# Nanobody variants against a Trichocoleus DUF6841 domain-containing protein

The target is a DUF6841 domain-containing protein from Trichocoleus.

Target sequence: MIDDSNNILNTFNQYAKTFESLNPLSVLSFYHYPAILISPDKVVTVKNWIEGFVVFTAVMAELKFRGYAYSEAESLSVDQLSDRLATVKGIVIRFKENRQKLERFGLAYTMRRENDGWKIVVGALYELETSA

Starting nanobody, numbered sequentially along the chain: EVQLVESGGGLVKPGGSLRLSCAASGFTVSKLDVAWFRQAPGKEREFVSAIFKDGEILYARSVKGRFTISRDNAKNSLYLQMNSLRAEDTAVYYCAAYFSRDEDTPLPPTIYWGQGTLVTVSS

Structure prediction before any mutation:
């Protein structure tokens, strides 16, 4: 297996940075279609880039309403499973412009190597357990 | 060179109809996903309707039953028939084509846009 972990991580970081612009059109090329988006509340299939646009328009509108400005990763790790398949796991915090925390969550993304690079096939966000 | 040129916009009263056209060059409309989007002043660009390369058609909920998308392969053109127009349909309407990558034609995935055509629905 050719180790591509740095490229996988760089691609994910480019996606995360692009996401901060809250422009639904700018993130569509990071995804494979079909794709699956998973959150604590639901599982959404995204069959094509139009469905991706619709989904990210709604997601980003909600974030704009909540005052989202940027994200920071507390941790990110890449586990490359084959030449063409990898997972990216981490913990991310979303912030407002005034550095107030909006939410802290885990992510587990499945990425697949295609002709033009690594693409997101499954984007999963999950709730983290609060310290009792 | 890929080009998309919209036409057919104008001023129309509520309840009226318009037909938008999009002339395509540099690609064949039947071989790509093609779509209409719109953008009202001060708002985000939103999806209106699409025809996918496999022939499947999709409409935004707000226009379903009122708008009809079609294409004419002989004229290499995409159309949007807009009936029962409402004030909230006022926007600049954009034609779009999605170039996806495959192994036989490895073009980078991107969206090409036309210049837009203004539709104003007003009493």
């Amino acid at each position: 297996m050719i180790d591509d972990s740095n490229n996988i991580l760089n691609t994910f970081n480019q996606y995360a940075k692009t996401f901060e612009s809250l422009n639904p059109l700018s993130v569509l090329s990071f995804y494979h279609y079909p794709a699956i988006l998973i959150s604590p509340d639901k599982v959404v299939t995204v069959k094509n880039w139009i469905e991706g646009f619709v989904v990210f328009t709604a997601v980003m509108a909600e974030l704009k309403f909540r005052g989202y400005a940027y994200s920071e990763a507390e941790s990110l790790s890449v586990d490359q499973l084959s030449d063409r398949l990898a997972t990216v796991k981490g913990i991310v915090i979303r912030f407002k412009e005034n550095r107030q925390k909006l939410e802290r969550f885990g992510l587990a993304y499945t990425m697949r190597r295609e002709n033009d690079g690594w693409k997101i096939v499954v984007g999963a966000l999950y709730e983290l357990e609060t310290s009792a | 060179e890929v080009q998309l040129v919209e036409s057919g916009g104008g001023l129309v009263k509520p309840g009226g109809s318009l037909r938008l056209s999009c002339a395509a060059s540099g690609f064949t409309v039947s071989k790509l996903d093609v779509a209409w989007f719109r953008q009202a002043p001060g708002k985000e660009r939103e999806f209106v309707s699409a025809i996918f390369k496999d022939g499947e058609i999709l409409y935004a909920r707000s226009v379903k039953g009122r708008f009809t998308i079609s294409r004419d392969n002989a004229k290499n053109s995409l159309y949007l028939q807009m009936n029962s127009l409402r004030a909230e349909d006022t926007a600049v309407y954009y034609c779009a084509a999605y170039f996806s990558r495959d192994e036989d034609t490895p073009l980078p995935p991107t969206i090409y846009w036309g210049q837009g055509t203004l539709v104003t629905v007003s009493s």

All structures and effects on binding described here are computed predictions, not measurements.

## D102→N/I111→K

Both mutations lie in the binder's CDR3, where D102 grazes target N115 and I111 rests against target W49. The variant is predicted to bind worse than the starting design, which remains the current lead. No reliable binding pose emerges. Placing a charged lysine against the tryptophan is a plausible cause, but the two mutations are not separated here.

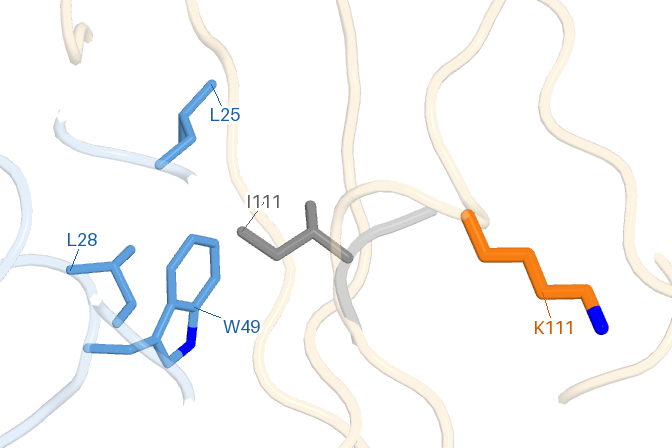
I111→K overlaid on the earlier pose, with the old side chain in gray, the new one in orange and target L25, L28 and W49 in blue. Here and below, any dashes link polar atoms that lie close in one sampled model; the discussion ignores those that don't recur across predictions.

## A35→V

A35, in CDR1, makes only marginal contact with target I50. With valine there, the binder is expected to grip more loosely than the current lead, and alanine stays. The complex cannot be modelled with confidence, possibly because two extra methyl groups crowd target W49 and I50.

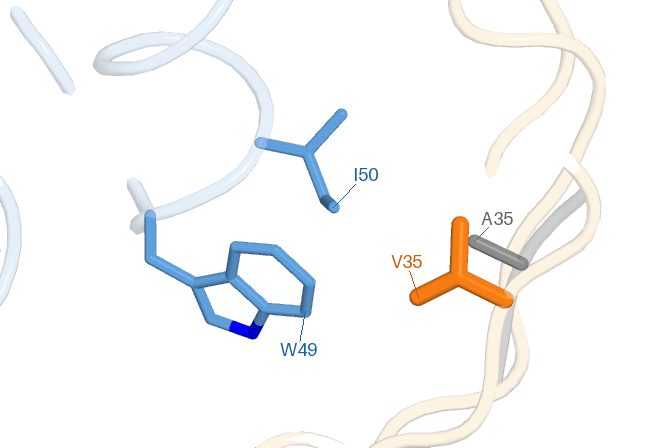
A35→V beside target W49 and I50.

## L58→Y

L58, in CDR2, lies against target I50. Calculations indicate that L58→Y favors complex formation, and the variant becomes the current lead. Y58 hydrogen-bonds to target K47 and N48 and leans on E51. Elsewhere, binder A35 gains contact with target W49, while binder R101 loses its salt bridge to target D116. Tyrosine probably suits this junction of loop and helix because its ring offers packing surface and its hydroxyl reaches polar partners that leucine cannot use.

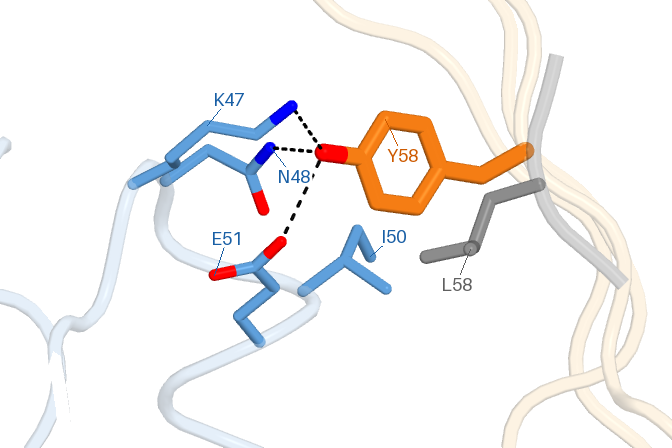
L58→Y with target K47, N48, I50 and E51.

## P109→V

P109, in CDR3, brushes target S29 and D116. The P109→V variant is predicted to bind far worse than the current lead and is set aside. It has no dependable pose, and such light contacts do not explain so large a loss. Proline's constrained backbone may help hold CDR3 in shape.

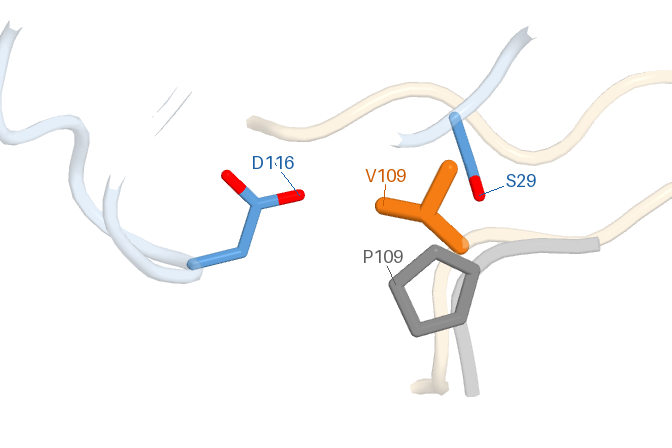
P109→V overlaid on the earlier pose, near target S29 and D116.

## Y98→R

Y98, in CDR3, packs against target W49. Once it becomes arginine, the modelled grip is much looser than that of the current lead, so tyrosine is retained. The variant's placement on the target is uncertain. A flexible, charged side chain is likely a poor substitute for an aromatic ring beside this tryptophan.

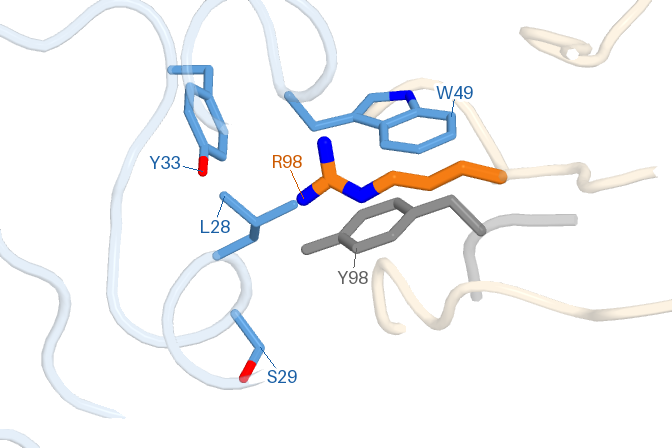
Y98→R among target L28, S29, Y33 and W49.

## A50→M/P109→R

A50, in CDR2, sits against target I50, and P109 lightly touches target S29 and D116. Calculations indicate that the pair strongly disfavors complex formation, and neither mutation is kept. No convincing arrangement of the complex results. Methionine may crowd I50, and losing proline may disturb CDR3, as suggested for P109→V, but their separate effects are unknown.

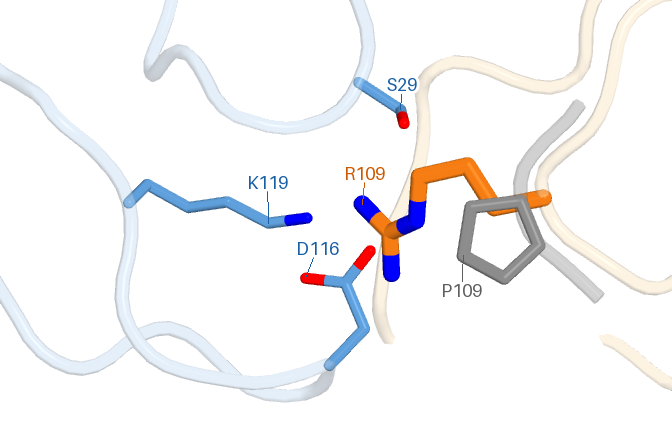
P109→R overlaid on the earlier pose, near target S29, D116 and K119.

## D33→I

D33, in CDR1, both hydrogen-bonds to target W49 and packs against it. The D33→I variant is predicted to bind about as well as the current lead, which stays in place. The binder adopts a different pose, with I33 contacting target I50, E51 and V54. Isoleucine cannot supply a side-chain hydrogen bond, so new, largely hydrophobic packing may compensate. The tie does not show that the original pose tolerates isoleucine.

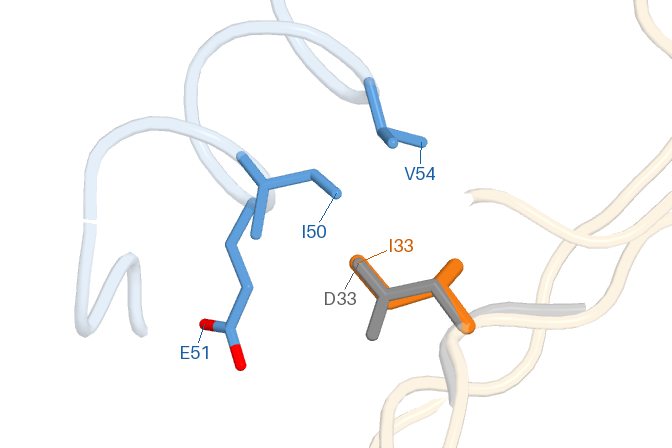
D33→I with target I50, E51 and V54, the earlier binder overlaid on the new pose.

## A35→T

In the current lead, A35 abuts target W49. With threonine in its place, the binder is expected to hold the target far more loosely, and the mutation is dropped. No trustworthy pose is obtained. Threonine and valine both branch close to the backbone and both fare poorly despite differing in polarity, which points to a lack of room.

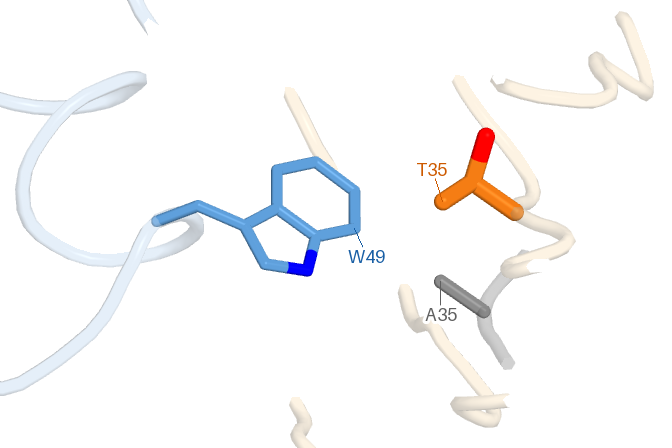
A35→T next to target W49.

## D102→T

D102 has no persistent target contact in the current lead. Calculations indicate that D102→T disfavors complex formation, so aspartate stays. T102 makes no persistent contact either, leaving the loss unexplained by the interface. An effect on CDR3 conformation is possible.

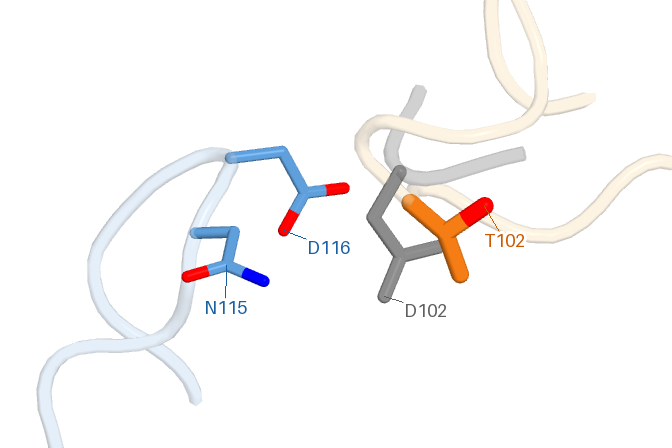
D102→T near target N115 and D116.

## V34→M/R101→S

V34, in CDR1, has no stable contact with the target, while R101, in CDR3, lies against target D116. The variant is predicted to bind better, and both mutations enter the current lead.

M34 likewise stays out of contact, whereas S101 keeps the packing against D116 and hydrogen-bonds to target E114 and D116. Binder F52 gains contact with target W49, and Y58 loses its hydrogen bond to target K47. A compact hydroxyl may fit this acidic patch better than a long arginine that no longer forms a salt bridge. However, M34 could contribute through internal packing, so neither mutation can be credited alone.

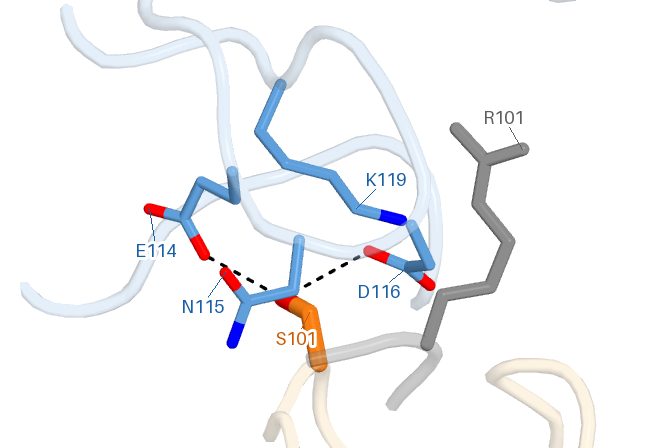
R101→S with target E114, N115, D116 and K119, the earlier binder overlaid on the new pose.

## D33→E

This mutation lengthens D33, the hydrogen-bonding and packing partner of target W49, by one methylene group. The predicted grip is far looser than that of the current lead, and aspartate is retained. The variant finds no well-defined pose. Because the charge is unchanged, geometry is the likely cause: glutamate may overshoot the hydrogen bond while lacking the hydrophobic alternative open to isoleucine.

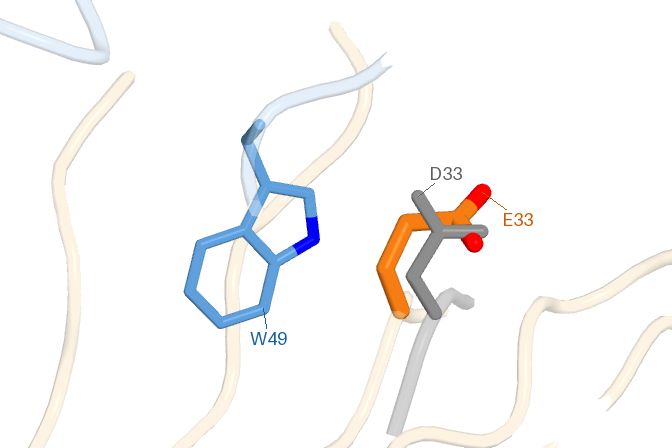
D33→E beside target W49.

## T110→N

T110, in CDR3, makes no lasting contact with the target. Calculations indicate that T110→N favors complex formation, and it is carried forward. N110 makes no lasting contact either. Binder F52 loses its contact with target W49, and S101 loses both its hydrogen bond and its packing with target D116. These changes do not account for the gain, which might reflect the wider range of backbone conformations available to asparagine.

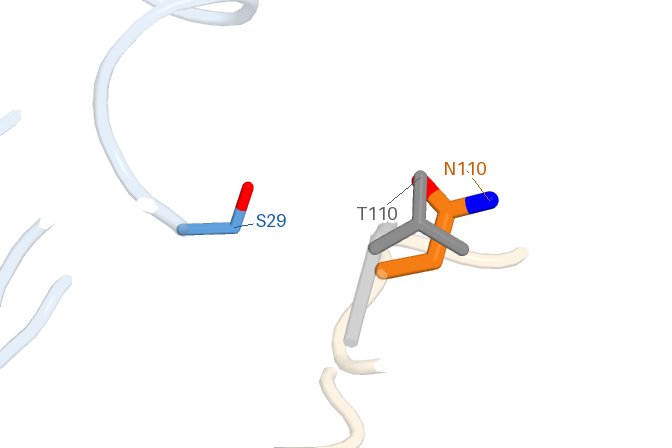
T110→N near target S29.

## F99→A

F99, also in CDR3, does not consistently touch the target. The F99→A variant is predicted to bind better and becomes the current lead. A99 has no consistent contact of its own, but Y58 gains packing against target N48 and S101 gains a backbone hydrogen bond to target N115. The benefit appears indirect, perhaps because removing a bulky ring lets CDR3 settle against the target.

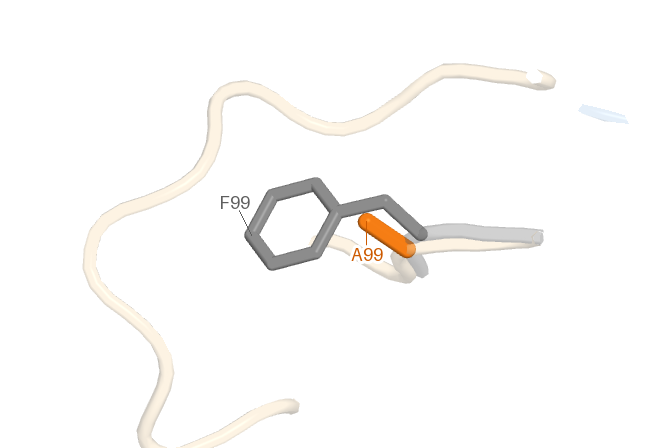
F99→A, with no target residue close enough to be drawn.

## Y98→T

In the current lead, Y98 contacts both Y33 and W49 of the target. After Y98→T, the binder is expected to grip much more loosely, and the lead is unchanged. The variant cannot be placed reliably. Threonine is probably too short to span the two aromatic residues.

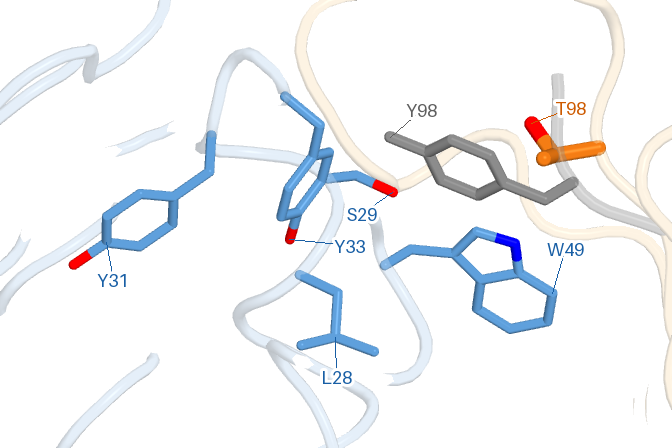
Y98→T overlaid on the earlier pose, among target L28, S29, Y31, Y33 and W49.

## Y98→K

Here lysine replaces the same tyrosine next to target Y33 and W49. Calculations indicate that this strongly disfavors complex formation, so Y98 stays. K98 still touches W49 but not Y33. Binder Y58 and P109 lose their packing against target I50 and D116, respectively, and S101 loses its hydrogen bond to target E114. Together with the arginine and threonine results, this suggests that reaching W49 is insufficient and that the site prefers a broad, uncharged ring.

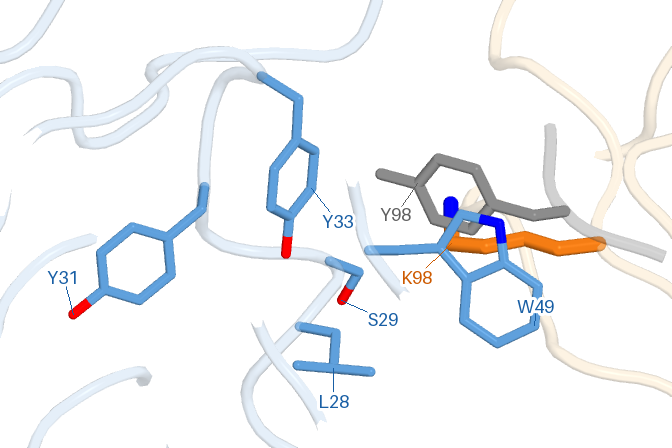
Y98→K among target L28, S29, Y31, Y33 and W49.

## A96→V/Y98→K

This variant pairs lysine at position 98, where tyrosine contacts target Y33 and W49, with a mutation of A96, a CDR3 residue without regular target contact. It is predicted to bind far worse than the current lead and is not adopted. V96 only skims W49, K98 again contacts W49 without Y33, and Y58 loses its packing against target N48. The added bulk of valine apparently cannot make up for the missing ring.

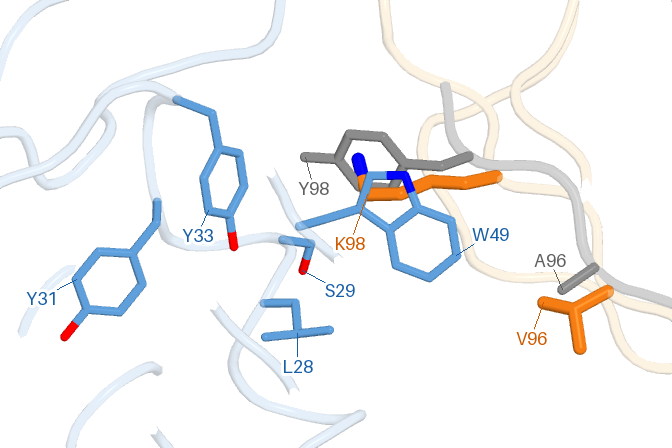
A96→V/Y98→K among target L28, S29, Y31, Y33 and W49.

## V34→M/L58→Y/F99→A/R101→S/T110→N

The best design overall carries these five mutations. It is predicted to bind far better than the starting nanobody, and its interface is modelled with confidence.

Final sequence: EVQLVESGGGLVKPGGSLRLSCAASGFTVSKLDMAWFRQAPGKEREFVSAIFKDGEIYYARSVKGRFTISRDNAKNSLYLQMNSLRAEDTAVYYCAAYASSDEDTPLPPNIYWGQGTLVTVSS

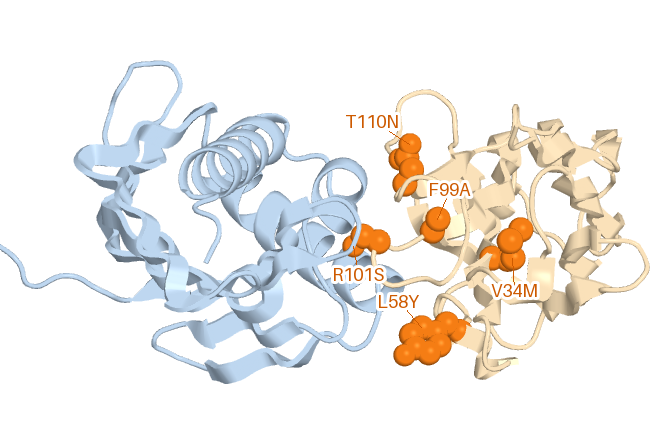
The whole final complex, with the target in pale blue, the binder in pale orange and side chains that differ from the start as orange spheres.

## What the predictions favor against this target

The predictions favor a binder that surrounds the target's helical W49, I50 and F53 with aromatic and aliphatic side chains. Binder F37, F47, F52, Y98 and I111 provide that surface, with Y98 also reaching target Y33, while R45 and W113 cover target L25. Small alanines at binder positions 35 and 50 fit against W49 and I50, and aspartate at position 33 appears to have the length needed to hydrogen-bond to W49.

Around this core, polar partners are favored. Binder Y58 combines packing with hydrogen bonds to target N48 and E51, and binder E44 and E56 form salt bridges with target K64 and K47, respectively, although these two glutamates are not varied here. In the final model, binder S101 hydrogen-bonds to target E114, N115 and, once again, D116. Within CDR3, the predictions also prefer A99, D102, P109 and N110, possibly for loop shape. D102 is retained even though it ends up against the like-charged target E114.

The predictions argue against basic or short residues at binder position 98, branched residues at 35, glutamate at 33, threonine at 102 and replacement of P109. Methionine at 50 and lysine at 111 are also suspect, though each appears only alongside another mutation.